Substitutions in a nanobody against D,D-heptose 1,7-bisphosphate phosphatase

The target is bacterial D,D-heptose 1,7-bisphosphate phosphatase.

Target sequence: MRACVFLDRDGVLNRNVLRDGRQNAPRRLEDYRLLPGVQKAVERLKQAGFAIVVVTNQPDIGNRAVDPAIANAMNERLRSKINPDAIEMCPHTRADGCTCRKPKPGMLLTAAKRLGIDLERSFMVGDRFTDIGAGQAAGCFSILLGDGYGEAAVATPDARAANLPKAVDLILNMQAKPK

Starting nanobody, with each chain numbered sequentially as shown: QVQLVESGGGPVEAGGSLRLSCAASGRISDSFWMAWFRQAPGKEREFLSVLSIRRGFTSIADSVKGRFTMSRDPAKITVYLQMNGLKPEDTAVYYCAAAQGVIADTPSRPSTYSDWGQGTQVTVSS

Predicted complex (target, then binder):
Amino acid sequence: MRACVFLDRDGVLNRNVLRDGRQNAPRRLEDYRLLPGVQKAVERLKQAGFAIVVVTNQPDIGNRAVDPAIANAMNERLRSKINPDAIEMCPHTRADGCTCRKPKPGMLLTAAKRLGIDLERSFMVGDRFTDIGAGQAAGCFSILLGDGYGEAAVATPDARAANLPKAVDLILNMQAKPK
Amino acid sequence: QVQLVESGGGPVEAGGSLRLSCAASGRISDSFWMAWFRQAPGKEREFLSVLSIRRGFTSIADSVKGRFTMSRDPAKITVYLQMNGLKPEDTAVYYCAAAQGVIADTPSRPSTYSDWGQGTQVTVSS
């Protein structure tokens, strides 16, 4: 079984957009922009043997704020840039009560089963506490980028980093010891 | 406040081994990290290793990889530094350090750690 780095999409791989004073997913393809250094960071993880899985909440689909075709085009652009082993997307709103929306671990568990991932040797990197919650519920080492935007902390991360390249530095220097 | 007490230092011949211990007491958070540093005379503190108490993940500095190993006692808040193949250049005061909560970007920076032990002297003779 392989170790994996699970990556949130918005705020980790691509820029958030500021909408009504809050950090949000882009809704237009022209606003979809990769963050500095993320392609090289993902390449470093691949060279170290990690599976790469993107796990993203896209409630704008369920709220009908973005056309699913536009959301899929963003994912295809991402796939062309970093070539992950999988992209898992949850289109649901909180009210839908699904099993895949972070902080629930459903997207991570689904990918792990399909790809043969050893979750206890794996990492979850996100910019929100819901990412931390999903990672920990799946049994991953959790890394928060930034400070969580003042949102309610549903879980305490195992580590913090300024950006994905710095999180990758940490990941590549870590090893799990079962005890 | 967390109190850290190192032990296990002392004189050792080159090529020998020592095992350092650091026992933590006081207020321990869920996200708690313990690290080893050393400081040779006239030099800055050098990062050696860090371990997540909650997760058991560890990182070790390249300069000592293969010779030094960090571990924990899961029954108590105690970490160890096993030092093998000791060289005269390993002579230093060895410090235990701790960070409460989330560890920062660069675990090798002394400023990451809020609590420090008094240090234990390791002296490697040729």

All structures and binding outcomes here are computed predictions rather than measurements.

1. Would T58->A in CDR2 hurt how this nanobody sticks to the target? Yes, it is predicted to hurt. Alanine keeps the backbone hydrogen bond with target Q175 but gives up threonine's packing against target K177, and binder F57 loses its contact with Q175. The side chain seems to matter even where the backbone makes the hydrogen bond. The starting design remains the incumbent, the best so far.

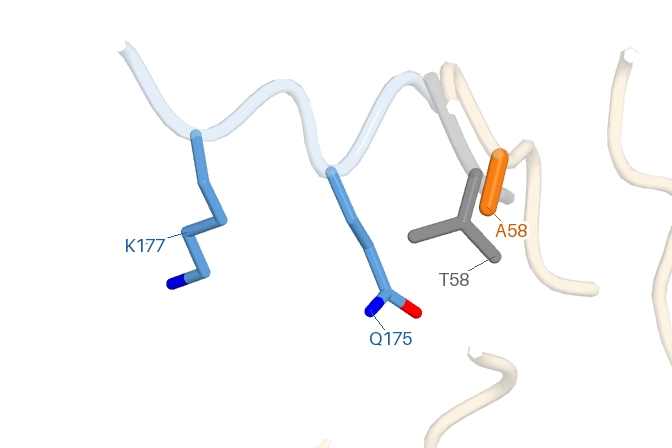
T58->A near target Q175 and K177, with the old side chain gray, the new one orange and target residues blue. The close-ups each come from a single predicted structure, whose polar contacts are dashed; the text follows the consensus of the predictions, so the two can differ.

2. Does combining S31->F in CDR1 with T58->L leave binding intact? No, it severely impairs predicted binding. In the incumbent, S31 only grazes target T156, P157 and D158, while T58 engages target Q175 and K177. The candidate cannot be placed reliably on the target, so contacts cannot show which substitution is responsible.

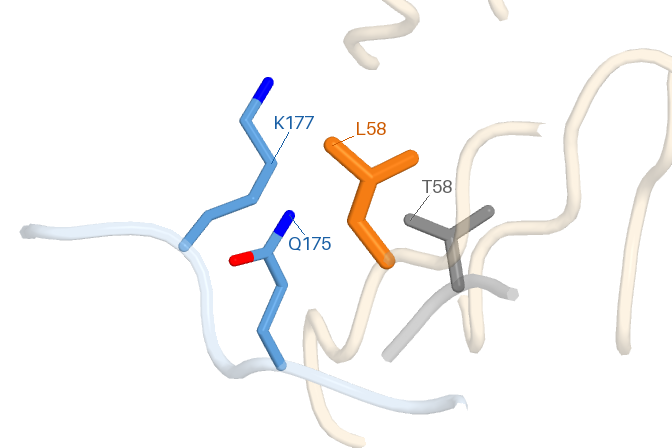
T58->L beside target Q175 and K177.

3. Is binding lost with V102->I in CDR3? No, a large gain is predicted. Valine rests against target P157, A159 and R160, whereas isoleucine makes a backbone hydrogen bond with R160. Binder A104 replaces I103 as another backbone partner of R160 and touches target A161, and binder S31 bonds to the backbone of target D158. The larger side chain may shift CDR3 into better alignment with this target strand. This candidate becomes the incumbent.

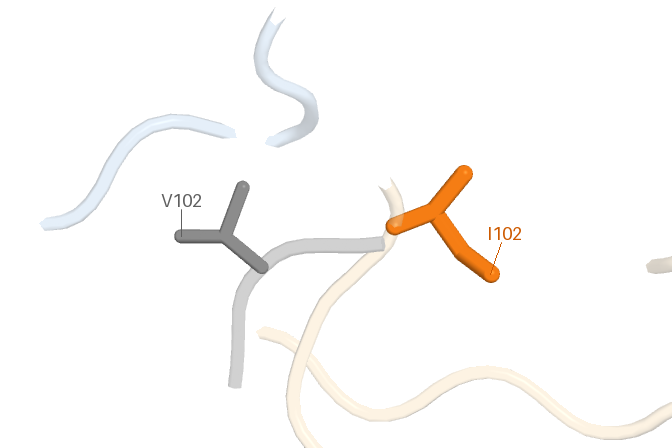
V102->I, with the old binder laid onto the new pose.

4. Does the candidate with I103->D and R109->S, both in CDR3, hold onto the target as well as before? No, its modelled hold is far weaker. Binder position 103 only brushes target R160 either way, and position 109 has no lasting contact. Binder I102 gains packing against target A159, but binder S31 and R54 lose their hydrogen bonds to the backbone of target D158 and T156, respectively. The harm appears indirect and cannot be assigned to either substitution.

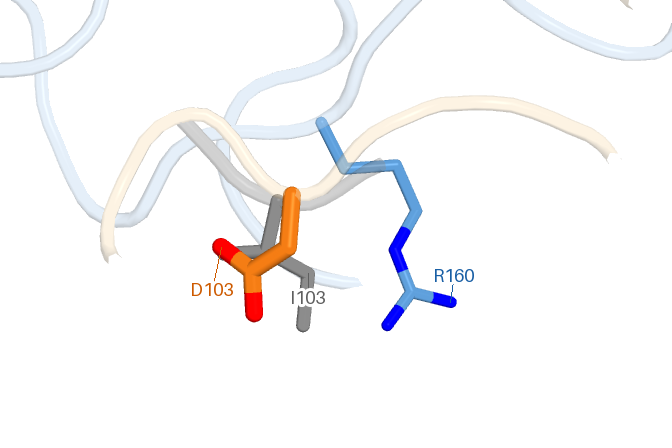
I103->D next to target R160.

5. Would T58->A, now alongside I102, be preferred over the incumbent? No, the incumbent is predicted to bind far better. The backbone bond with target Q175 survives, but binder I102 and A104 lose their pairing with target R160, and binder R55 stops packing against target C140. Trimming a CDR2 side chain apparently disturbs CDR3 as well.

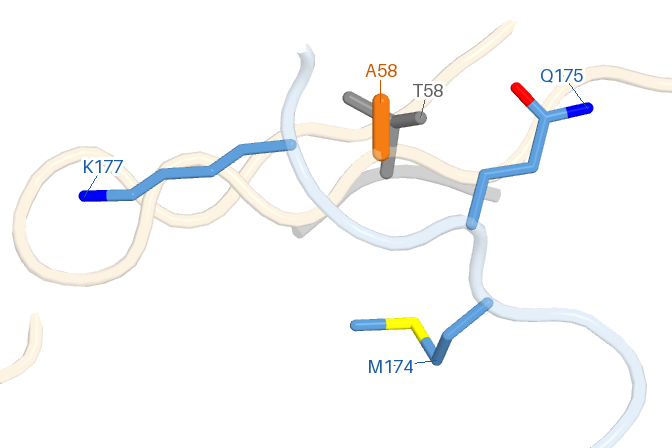
T58->A with target M174, Q175 and K177.

6. Would G56->L in CDR2 weaken the nanobody's grip? Yes, it is expected to do so badly. Glycine lies in glancing contact with target Q175 and K177, and the leucine candidate yields no trustworthy bound arrangement. A branched, hydrophobic side chain may fit poorly beside these polar residues, though there are no new contacts to confirm this.

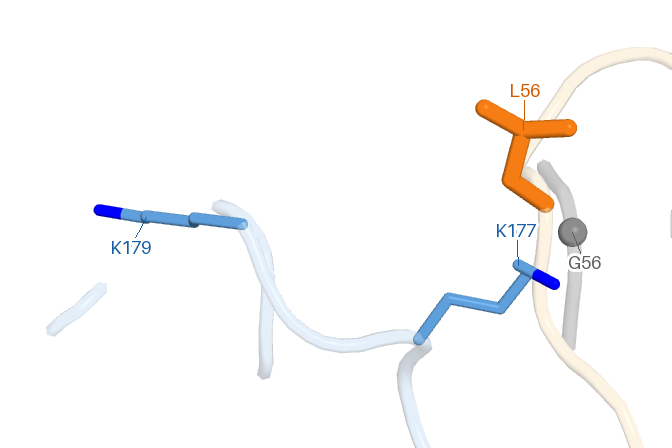
G56->L near target K177 and K179.

7. Does pairing W33->S in CDR1 with I103->D leave binding intact? Yes, and predicted binding improves. Serine gives up tryptophan's packing against target F141 and M174 and its hydrogen bond to the backbone of target D158, while D103 only skims target R160. Binder I102 gains a backbone bond with D158 and packing against target A159, and binder S31 trades hydrogen bonds for contact with target T156. Removing the bulky ring may let CDR3 settle closer, but neither substitution is tested alone. Both are carried forward.

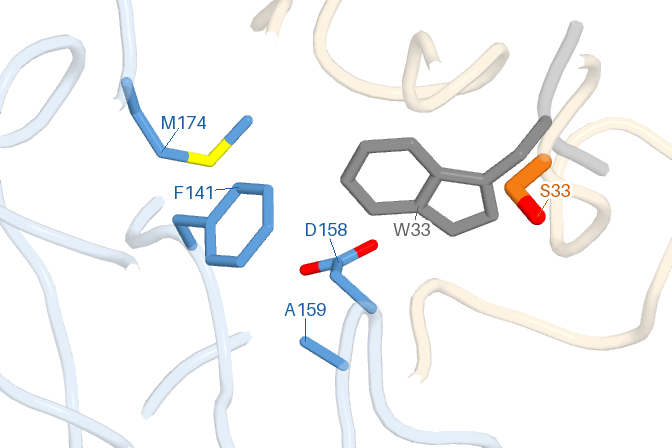
W33->S among target F141, D158, A159 and M174.

8. Is binding lost with I102->R? Yes, computed binding declines steeply. Isoleucine lies against the nonpolar target residues A159 and L170 while its backbone pairs with target D158 and R160. With arginine, no dependable complex emerges. A long, charged side chain probably suits this hydrophobic patch poorly.

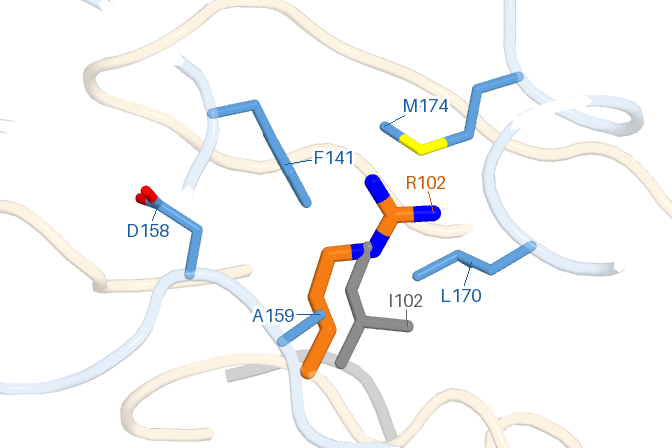
I102->R with target F141, D158, A159, L170 and M174.

9. Does the candidate with S52->N in CDR2 hold on as well as the incumbent? No, it is predicted to hold on far less well. Both side chains touch target F141, but binder R54 loses its hydrogen bond to the backbone of target T156. The larger amide may nudge the loop out of position, although the contact change is small for so large a decline.

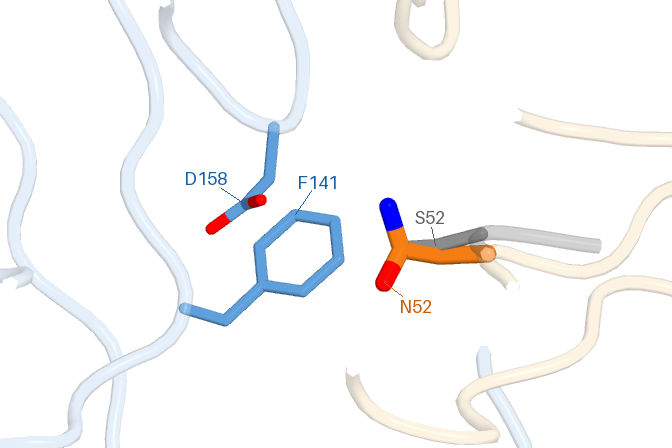
S52->N beside target F141 and D158.

10. Would a candidate with G56->Q in CDR2 and Q100->D in CDR3 be preferred for engaging the target? No, it and the incumbent are predicted to bind about equally. Q56 now leans on target K177, and binder position 100 swaps packing against target T156 for a hydrogen bond from its backbone to target R160. Binder F57 gains contacts, while R55 gains some ground and loses some. These changes may cancel out, and neither substitution is kept.

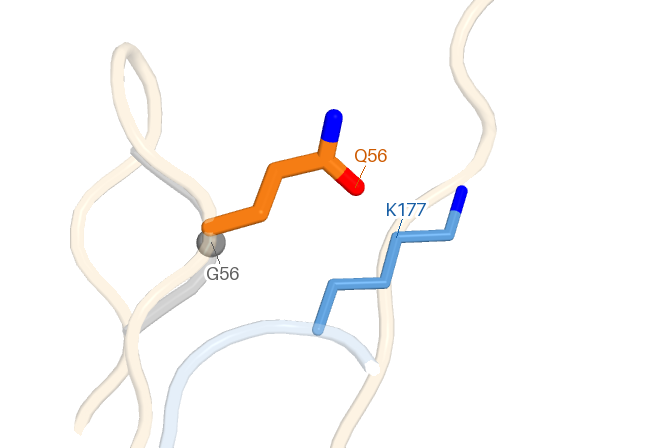
G56->Q next to target K177.

11. Would T58->Y together with P107->F in CDR3 hurt binding? No, the pair is actually predicted to help. Tyrosine retains the backbone bond with target Q175 and adds packing against it. Phenylalanine reaches L170 on a target helix, whereas proline had no stable contact. Binder R55 also gains a salt bridge with target D158. Both rings plausibly add useful contact surface, though their shares cannot be separated. This candidate becomes the incumbent.

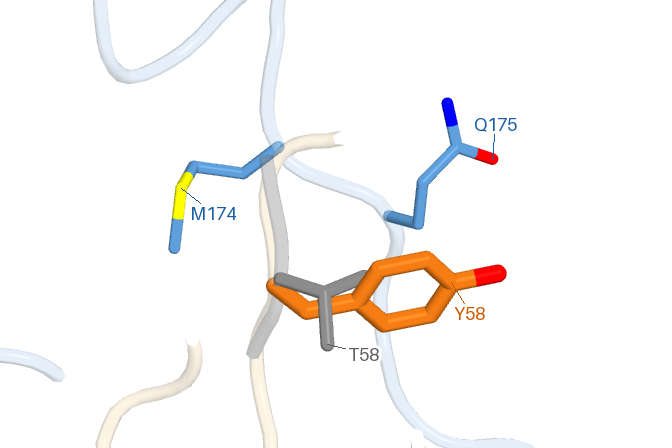
T58->Y beside target M174 and Q175.

12. Do Y58->A and the CDR3 substitution G101->S leave binding intact? No, they impair it in the model. S101 bonds to the backbone of target P157 and touches target A159 and R160, where glycine hardly reached the target. However, A58 loses both the backbone bond and the packing with target Q175, and binder R55 loses its salt bridge with target D158. The CDR2 losses seem to outweigh the new CDR3 contacts.

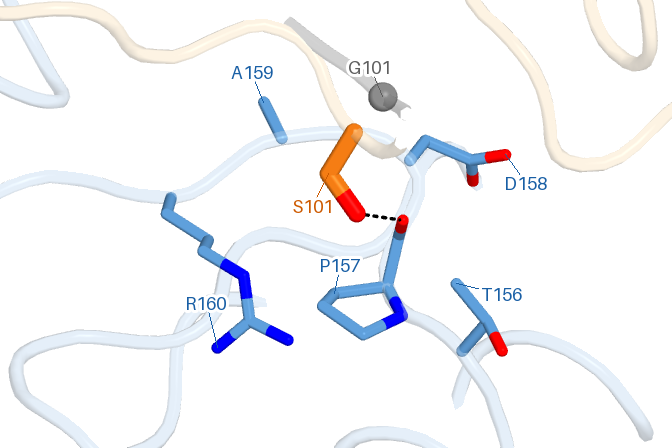
G101->S along target T156, P157, D158, A159 and R160.

13. Is binding lost with R54->K in CDR2? Yes, predicted binding declines. Lysine preserves the salt bridge with target D158 but not the hydrogen bond to the backbone of target T156. Binder S52 and S59 also lose their contacts with target F141 and N173, respectively. Charge alone appears insufficient, probably because arginine's broad guanidinium group can serve neighboring partners at once.

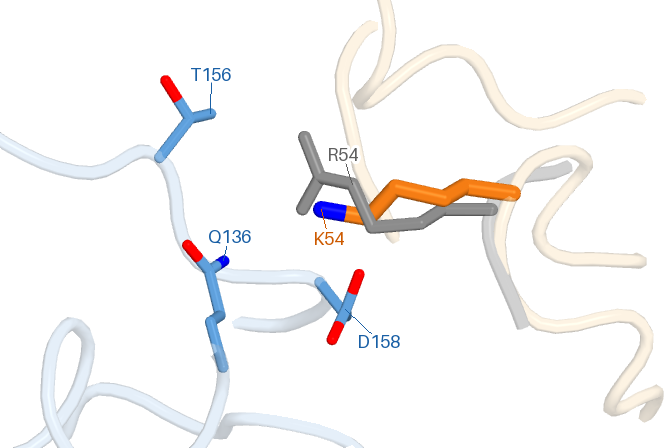
R54->K near target Q136, T156 and D158.

14. Does the candidate with S52->Y and F57->L, both in CDR2, still hold the target as firmly? No, its expected hold is much weaker. Tyrosine keeps contact with target F141 and adds a hydrogen bond to target D158. Leucine, however, leaves the surface that phenylalanine covered, formed by target R121, F123, F141, M174 and A176. Lost aromatic packing, crowding at binder position 52, or both could be responsible.

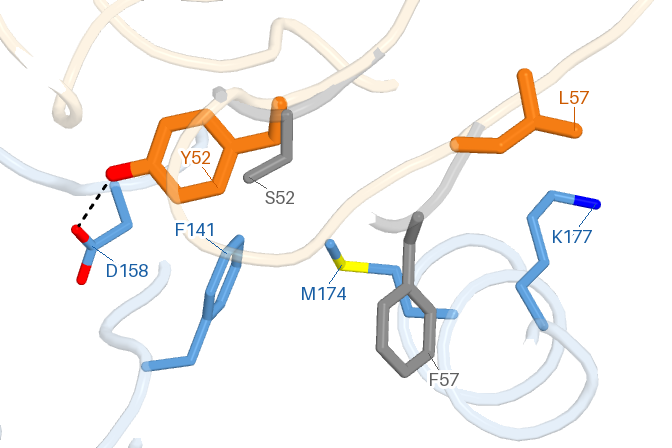
F57->L and S52->Y with target F141, D158, M174 and K177, the old binder laid onto the new pose.

15. Would the candidate with S59->Q in CDR2 be preferred over the incumbent? No, their predicted binding is about the same. A hydrogen bond to target N173 gives way to packing against that residue. Binder I60 gains contact with target Q175, while binder F107 loses target L170. The trade looks even, and the incumbent stays.

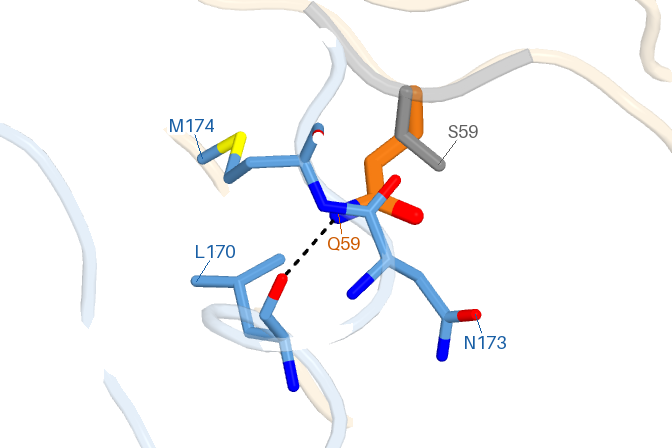
S59->Q near target L170, N173 and M174.

16. Would Y58->L hurt how the nanobody sticks? Yes, it is predicted to hurt greatly. Leucine keeps the backbone bond with target Q175 but lacks tyrosine's packing there. Binder S31 and R54 lose their contacts with target T156, and binder S52 leaves target F141. Hydrophobicity alone seems insufficient at this position, where side-chain shape may help seat the surrounding loops.

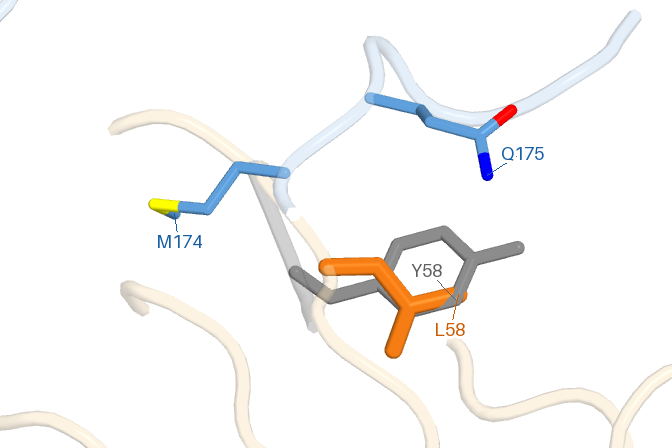
Y58->L beside target M174 and Q175.

The best design overall is candidate 11, which carries W33->S, T58->Y, V102->I, I103->D and P107->F and is predicted to bind far better than the starting nanobody.

Final sequence: QVQLVESGGGPVEAGGSLRLSCAASGRISDSFSMAWFRQAPGKEREFLSVLSIRRGFYSIADSVKGRFTMSRDPAKITVYLQMNGLKPEDTAVYYCAAAQGIDADTFSRPSTYSDWGQGTQVTVSS

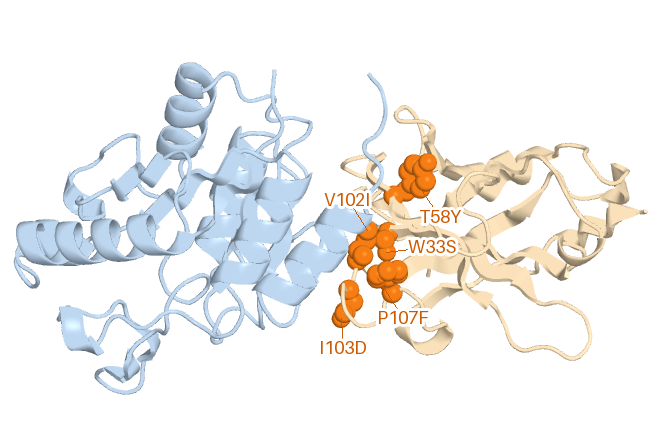
The final complex, with the target pale blue, the binder pale orange and side chains that differ from the start as orange spheres.

Against this target, the predictions favor an interface carried by CDR2 and CDR3. In CDR2, they favor arginines at 54 and 55, which pair with target D158 and bond to nearby target backbone, and an aromatic F57 over target F123, F141 and M174. A small serine suits position 52. Position 58 pairs its backbone with target Q175 and fares better as threonine, or as tyrosine alongside F107, than as alanine or leucine. Position 59 accepts serine or glutamine beside target N173.

In CDR3, the predictions favor isoleucine at 102, the only substitution to bring a gain by itself, with the backbones of I102 and A104 bonded to target R160. The nonpolar side chains of binder I102, A104 and F107 gather around target L170. In CDR1, the large W33 is dispensable, at least when serine arrives together with D103.

The predictions argue against arginine at binder position 102, lysine at 54, asparagine at 52, leucine at 56, and alanine or leucine at 58, as well as the pairs S52->Y with F57->L and I103->D with R109->S. They favor new contacts that leave the CDR2 packing and the backbone pairing with target Q175 and R160 in place.